# An antibody Fv at the surface of a DUF4440 protein

The starting design is an antibody Fv, modelled against a mostly helical patch of a DUF4440 domain-containing protein from Bacteroidota.

Target: MIRGEVWKTVRGINRHWAVTEDMDSLALLLHPDMVMVSPDSKEPIRGRKQIVESYRGYARYAQTVSLVEREPSVQLYHNNKTAVVTYLYDLVIKVPSGETQQYSGRDMYTLIFEGGRWVAVAQHYSSLP

Starting design: VH: EVQLVESGGGLVQPGGSLRLSCAASEFNVEYRMMSWVRQAPGKGLEWVSVIDIDGDTYYADSVKGRFTISRDSSKNTLYLQMNSLRAEDTAVYYCARQHSTDYFQYWGQGTLVTVSS VL: DIQMTQPPSPLFASVGDRVTITCRASQSILKVLAWYQQKPGKAPKLLIYKASILRSGVPSRFSGSGSETEFTLTISSLQPDDFATYYCQQYLSSPPTFGQGTKVEIK

Modelled complex:
Amino acid sequence: MIRGEVWKTVRGINRHWAVTEDMDSLALLLHPDMVMVSPDSKEPIRGRKQIVESYRGYARYAQTVSLVEREPSVQLYHNNKTAVVTYLYDLVIKVPSGETQQYSGRDMYTLIFEGGRWVAVAQHYSSLP
Amino acid sequence: EVQLVESGGGLVQPGGSLRLSCAASEFNVEYRMMSWVRQAPGKGLEWVSVIDIDGDTYYADSVKGRFTISRDSSKNTLYLQMNSLRAEDTAVYYCARQHSTDYFQYWGQGTLVTVSS
Amino acid sequence: DIQMTQPPSPLFASVGDRVTITCRASQSILKVLAWYQQKPGKAPKLLIYKASILRSGVPSRFSGSGSETEFTLTISSLQPDDFATYYCQQYLSSPPTFGQGTKVEIK
């Protein structure tokens, strides 16, 4: 149940930016002080507002064709108030030229249970070798 | 179904003030980007202002410093306070729910503001 | 600001015609463009976003195409309900800006 609720939160994050392009709903699942580390930026992106802007830019540029999460793992710590989630992903997008691009990688989220719900506080993703 | 109902339009003299209201249903205005878009009689559409979910506000240059967008979560209502009104502010004012990438998904039916002596 | 230009109104057409409405951006906006339909006395209604994606519930006779600076809205077979004014809007950068509108009138 608790691991299922954590995974549902991470799937919700992914659905909001990739499927519905609903950045307002996405933001409600992110901690104000969240940090994102990605291969697309030399520096970590700090703060919910900046992270949401990154996803807004993605949604303007690309159309998600598919996003598949594989082999999810949820680890619970701190009396079931902290979670680490990992999974592999396969992402297919269409860019403005009409070209289809494919990306495979891995994702790690750290979430906390706060205010009666799970919110993401950190994310790191990278390409598979 | 999402509904947006504007009110508060009317006739006002140049230099005057007016406050527009937009009552929303089927969603919470605090959790969506909400905006005002206006249309002068016989003319095209012009974005006026937006408030985002963090409460940050943004304005078109033509209204900056004169107009203030705000919201009241207890009434689920968006407001536009218009001060120092000019003849060129004459328009139908639409309340809109702005998609988080900045196109306009839902519109009210509008309220007319006429600024003339 | 990014300027959006539409051809002079009105565009005259008959029921059954294929109607093409153009929109030009003053600089590249990729595919970050929306189309709206507006009838007299009514609010605008979103038809298309990302230049070519139809909003749910919009008839399939509507289609959009283009990228960068030149975009088109096409109505494959004009219906009586389609006599209206059509606006394009860029949403790549703030402020969001609209074309002047193209009115489709009965011939």
């Amino acid at each position: 149940m608790i691991r299922g609720e954590v995974w549902k939160t991470v799937r919700g994050i992914n659905r909001h930016w990739a499927v519905t392009e609903d950045m307002d709903s996405l933001a409600l699942l992110l901690h104000p002080d969240m940090v994102m580390v990605s291969p697309d930026s030399k520096e970590p992106i700090r703060g919910r507002k900046q992270i949401v802007e990154s996803y807004r830019g993605y949604a303007r540029y690309a159309q998600t064709v598919s996003l598949v999460e594989r082999e999810p793992s949820v680890q619970l710590y701190h009396n079931n108030k902290t979670a680490v989630v990992t999974y592999l992903y396969d992402l297919v997008i269409k860019v403005p030229s009409g070209e289809t691009q494919q990306y495979s990688g891995r994702d790690m989220y750290t979430l906390i249970f706060e205010g009666g719900r799970w919110v993401a506080v950190a994310q790191h993703y990278s390409s598979l070798p | 179904e999402v509904q947006l109902v504007e009110s508060g339009g009317g006739l006002v003299q140049p230099g005057g003030s007016l406050r527009l209201s937009c009552a929303a249903s089927e969603f919470n205005v605090e959790y969506r980007m909400m905006s005002w878009v206006r249309q002068a009689p016989g003319k095209g559409l012009e974005w006026v202002s937006v408030i985002d979910i963090d409460g940050d506000t943004y304005y078109a240059d033509s209204v900056k410093g004169r107009f203030t967008i705000s919201r009241d979560s207890s009434k689920n209502t968006l407001y536009l306070q218009m001060n120092s009104l000019r003849a060129e502010d004459t328009a139908v004012y639409y309340c809109a729910r702005q998609h988080s990438t900045d196109y306009f998904q839902y519109w009210g039916q509008g309220t007319l503001v006429t600024v003339s002596s | 600001d990014i300027q959006m230009t539409q051809p002079p109104s009105p565009l005259f057409a008959s029921v059954g015609d294929r109607v093409t409405i153009t929109c030009r951006a003053s600089q590249s906006i990729l595919k970050v463009l929306a189309w709206y339909q507006q009838k007299p006395g009514k609010a605008p209604k979103l038809l298309i976003y990302k230049a070519s994606i139809l909003r749910s519930g919009v008839p399939s006779r509507f289609s959009g195409s283009g990228s960068e600076t030149e975009f088109t809205l096409t109505i494959s077979s004009l219906q009586p309900d389609d006599f209206a004014t059509y606006y394009c809007q860029q949403y790549l950068s703030s402020p969001p800006t609209f074309g002047q509108g193209t009115k489709v009138e009965i011939k």

Residues are numbered sequentially along each chain. All structures and binding outcomes are computational estimates; none has been measured.

Heavy-chain D52, D54 and D56 form salt bridges with target K49, and D54 also reaches target R48. CDR-H3 hydrogen-bonds to the backbone at target E21 and M23, while heavy-chain D102 pairs with target R60. The light chain lies over target R60 and P96. Each mutant is built on the incumbent, the best design so far.

## The heavy-chain loops and their light-chain neighbours

What heavy-chain I53M produces is much weaker predicted binding. The isoleucine packs against target D24, whereas the mutant cannot be placed reliably. A compact, branched side chain may fit here better than a long, flexible one.

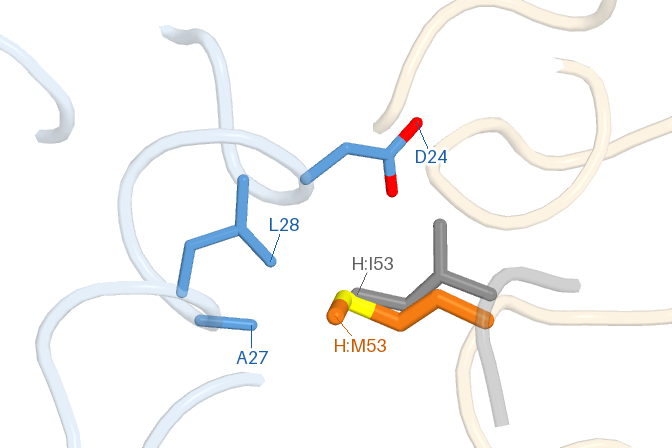
Heavy-chain I53M with target D24, A27 and L28; in the close-ups, the old side chain is gray, the new one orange and the target blue. Dashes in these pictures mark polar contacts in a single prediction; the discussion ignores those that don't recur across predictions.

In models of the complex, heavy-chain D56W + heavy-chain S100W + light-chain L92Y binds far less favorably than the incumbent. D56 pairs with target K49, S100 hydrogen-bonds to the backbone of target E21, M23 and R56, and L92 grazes target R60. No dependable pose emerges. Crowding by the aromatics is plausible, but no single mutation can be blamed.

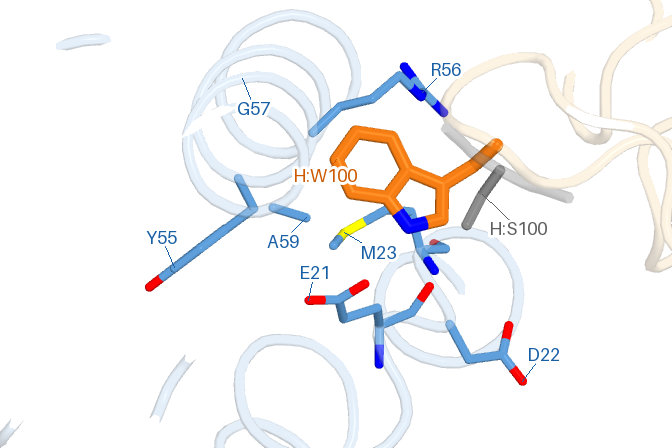
Heavy-chain S100W, laid onto the earlier design's pose, with target E21, D22, M23 and R56.

Next, heavy-chain D102Y is predicted to bind far less tightly than the incumbent. Tyrosine cannot reproduce the aspartate's salt bridge to target R60, and the pose becomes uncertain. Lost charge, added bulk or both could be responsible.

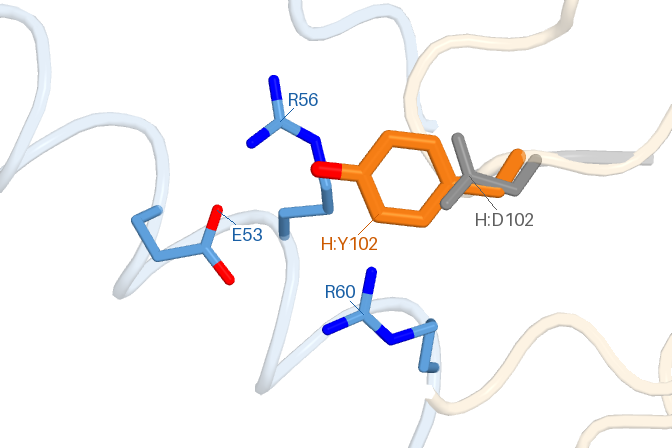
Heavy-chain D102Y with target E53, R56 and R60.

After heavy-chain D52N + light-chain V32Q + light-chain L92M, the binder shows a large loss in predicted affinity. D52N removes a charge that pairs with target K49, while the other two alter side chains beside target R60. With no reliable pose, their effects cannot be separated.

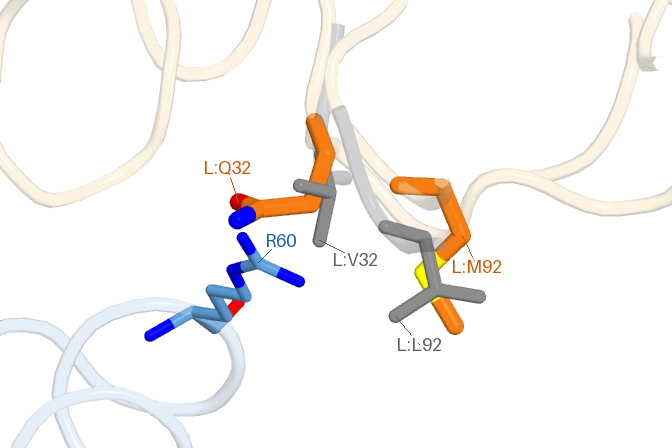
Light-chain V32Q + L92M with target R60.

Benchmarked against the incumbent, heavy-chain S100Y ranks lower for predicted binding. Serine nestles against target M23, its hydroxyl within reach of the target backbone. The mutant's placement is unresolved, but a ring probably cannot fit so close.

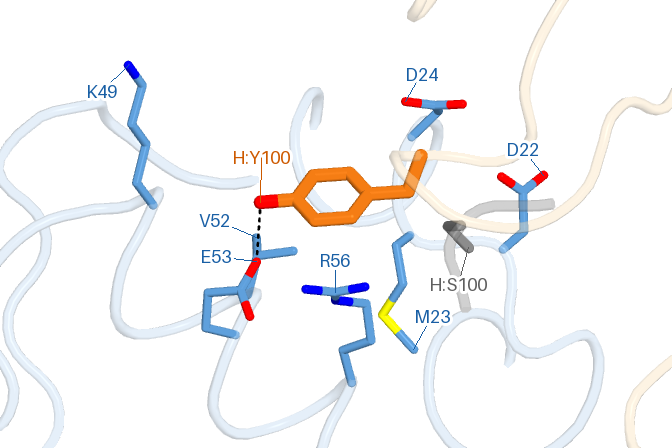
Heavy-chain S100Y with target D22, M23, D24 and R56.

The takeaway for heavy-chain D52L is that predicted binding deteriorates sharply. Leucine is close to aspartate in size but offers target K49 no polar partner, and no trustworthy pose results. Polarity here probably matters to the contact or to the loop's shape.

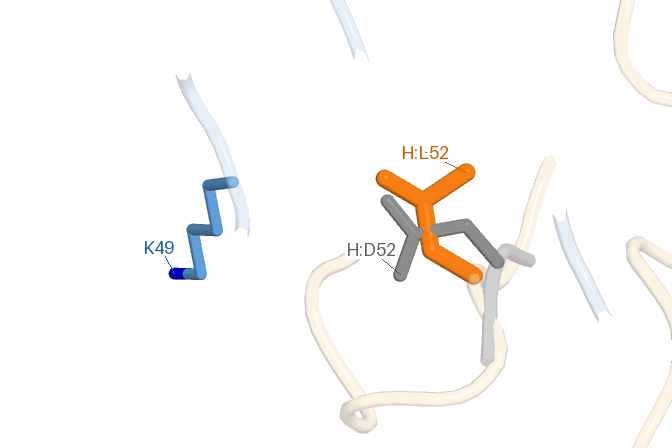
Heavy-chain D52L with target K49.

## The light chain around target R60

What light-chain V32N produces is tighter predicted binding. Valine only packs against target R60; asparagine keeps that packing and adds a hydrogen bond to its backbone, a likely source of the gain. Contacts shift elsewhere too: light-chain L30 reaches target Y61, while heavy-chain T101 loses its bond to target R60. This mutant becomes the incumbent.

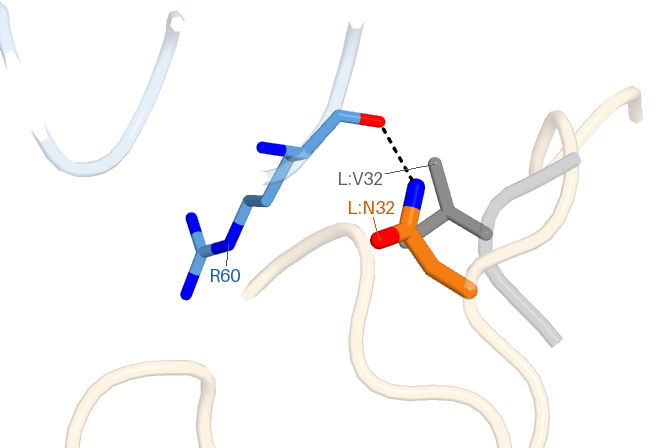
Light-chain V32N with target R60.

In models of the complex, light-chain K31W binds more favorably than the incumbent. The lysine by now has no steady contact. Tryptophan hydrogen-bonds to the backbone of target R60 and spreads across target Y61, A62, Q63, K94, V95 and P96. Its broad ring apparently covers surface that was going unused, and the heavy-chain T101 bond returns. K31W is carried forward.

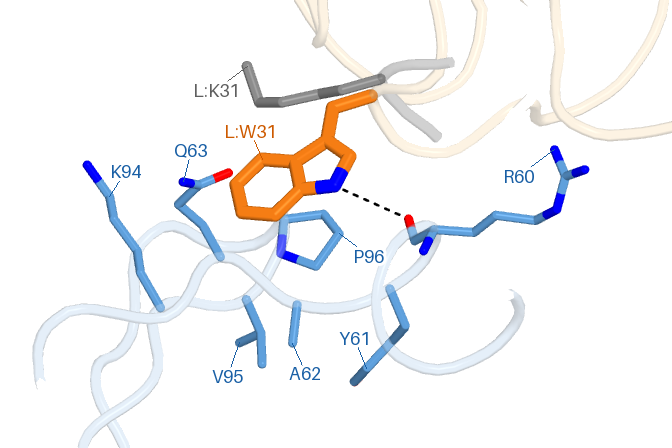
Light-chain K31W with target R60 to Q63 and K94 to P96.

Light-chain P96V, in turn, is expected to bind about as tightly as the incumbent. Neither proline nor valine touches the target steadily, and the heavy-chain T101 bond disappears without evident cost. The incumbent stays.

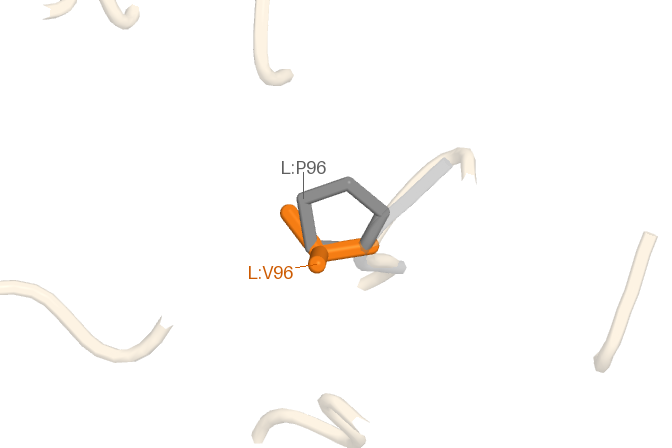
Light-chain P96V, with no target residue near enough to draw.

## Both sides of the interface, from target K49 to Q63

After heavy-chain Y31A + D52Y + Y58N, predicted affinity falls far below the incumbent's. Alanine gives up the ring's packing on target L28 and only brushes target D24. Y52 loses the salt bridge to target K49, and N58 loses a marginal contact with it. Heavy-chain D54 also lets go of target R48. These losses may add up, though their shares are unknown.

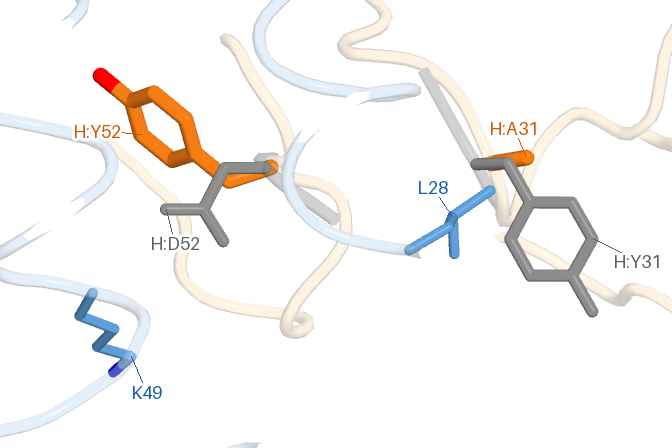
Heavy-chain Y31A + D52Y with target L28 and K49.

Benchmarked against the incumbent, light-chain I53L ranks about equally for predicted binding. Both isomers only graze target Q63, so their shape seems to matter little. Isoleucine remains.

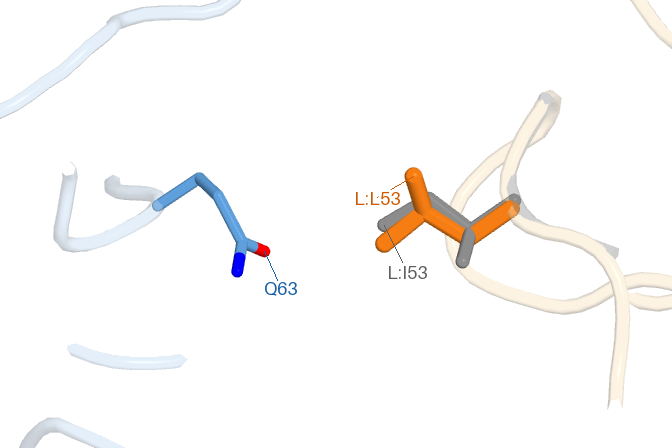
Light-chain I53L with target Q63.

The takeaway for heavy-chain D54Y + heavy-chain D102G + light-chain L92D is that predicted binding improves. Y54 trades salt bridges for packing against target R48 and K49, whose long side chains can support a ring. G102 gives up its salt bridge to target R60, but D92 supplies one, along with packing, where leucine had a backbone hydrogen bond.

This handover may explain why losing heavy-chain D102 is tolerated here but not in D102Y, although glycine also adds no bulk. Heavy-chain D52 loses its own salt bridge, so that bond alone may not explain the position's sensitivity. All three mutations enter the incumbent, with none individually credited.

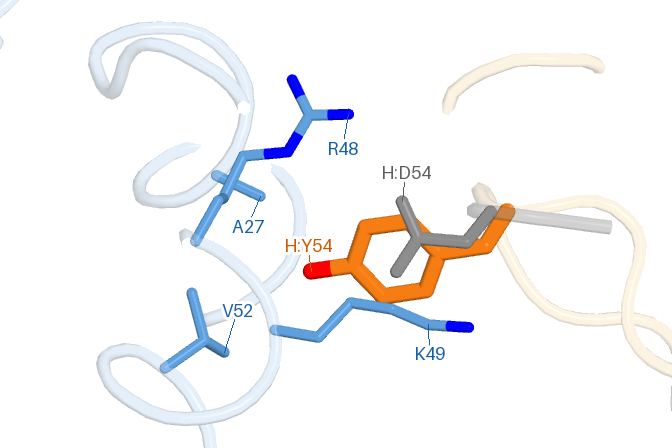
Heavy-chain D54Y with target A27, R48, K49 and V52.

## CDR-H2, CDR-H1 and the neighbouring loops

What heavy-chain Y54P produces is much weaker predicted binding. The packing on target R48 and K49 vanishes. Both aspartate and tyrosine engage that pair, whereas proline has no steady contact and may also distort the loop.

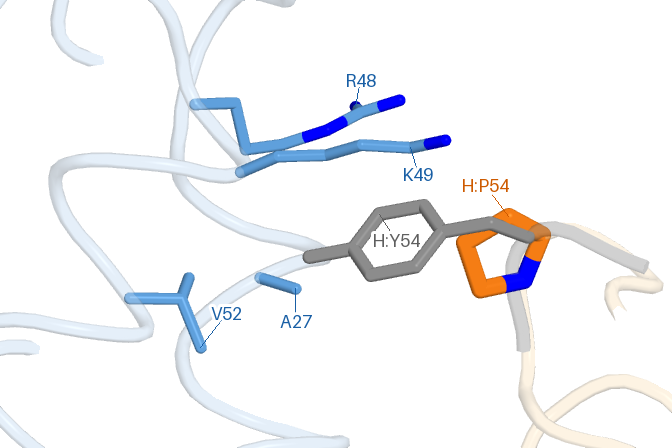
Heavy-chain Y54P with target A27, R48, K49 and V52.

In models of the complex, heavy-chain Y31F binds about as favorably as the incumbent. Both rings rest on target L28, suggesting that the hydroxyl contributes little. Tyrosine is retained.

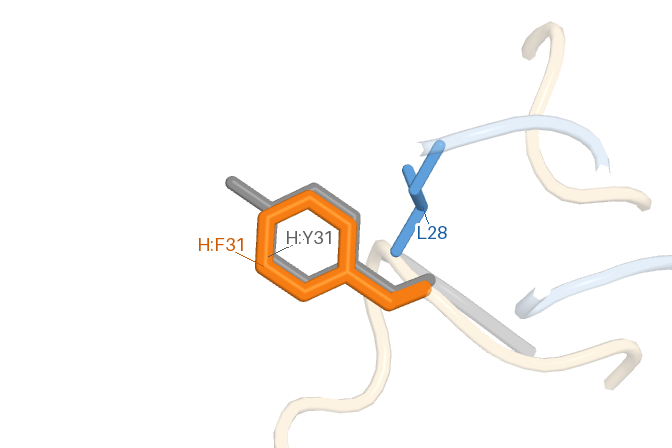
Heavy-chain Y31F with target L28.

Heavy-chain S100K + light-chain L30E + light-chain I53N is predicted to bind far less tightly than the incumbent. Lysine replaces the snug serine, glutamate puts charge where leucine packs on target R60, Y61 and P96, and asparagine alters a marginal contact with target Q63. The pose is unreliable and the cause unassigned, though the result fits the earlier losses with larger residues at heavy-chain 100.

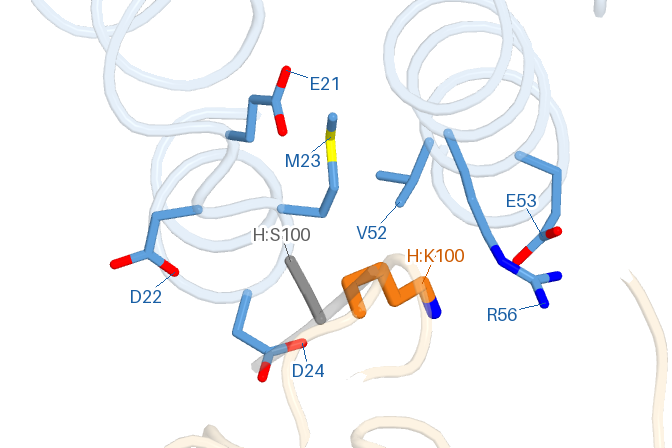
Heavy-chain S100K with target E21 to D24, V52, E53 and R56.

## What the target wants

The best design carries heavy-chain D54Y + D102G and light-chain K31W + V32N + L92D. It is predicted to bind far better than the start, with a confidently modelled interface.

Final design: VH: EVQLVESGGGLVQPGGSLRLSCAASEFNVEYRMMSWVRQAPGKGLEWVSVIDIYGDTYYADSVKGRFTISRDSSKNTLYLQMNSLRAEDTAVYYCARQHSTGYFQYWGQGTLVTVSS VL: DIQMTQPPSPLFASVGDRVTITCRASQSILWNLAWYQQKPGKAPKLLIYKASILRSGVPSRFSGSGSETEFTLTISSLQPDDFATYYCQQYDSSPPTFGQGTKVEIK

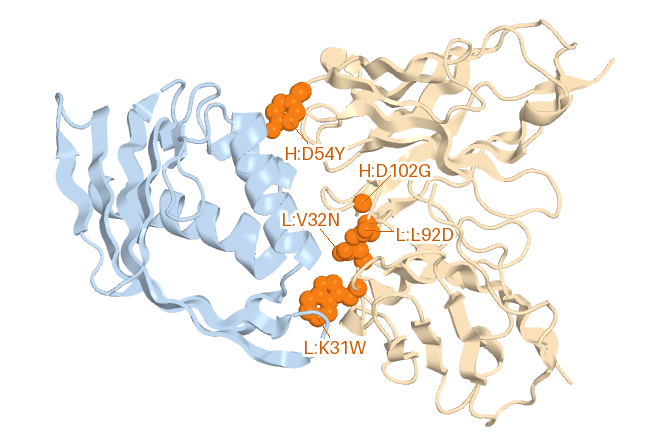
The final complex, with the target pale blue, the binder pale orange and side chains that differ from the start as orange spheres.

On the light chain, the predictions favor a broad aromatic at 31, spanning target Y61 to Q63 and K94 to P96, and a short amide at 32 for the backbone of target R60. That arginine also appears to want an acidic partner, supplied by light-chain D92 in the best design. Light-chain L30 adds packing and K50 pairs with target E21, while light-chain 53 and 96 tolerate the substitutions tried singly.

On the heavy chain, they favor a small serine at 100, isoleucine at 53, aspartate at 52 and a side chain at 54 that engages target R48 and K49. The best design also keeps D56 against target K49 and a ring at 31 against target L28. They argue against bulk at heavy-chain 100, methionine at 53, uncharged replacements at 52, proline at 54, and tyrosine at 102 when target R60 has no other acidic partner.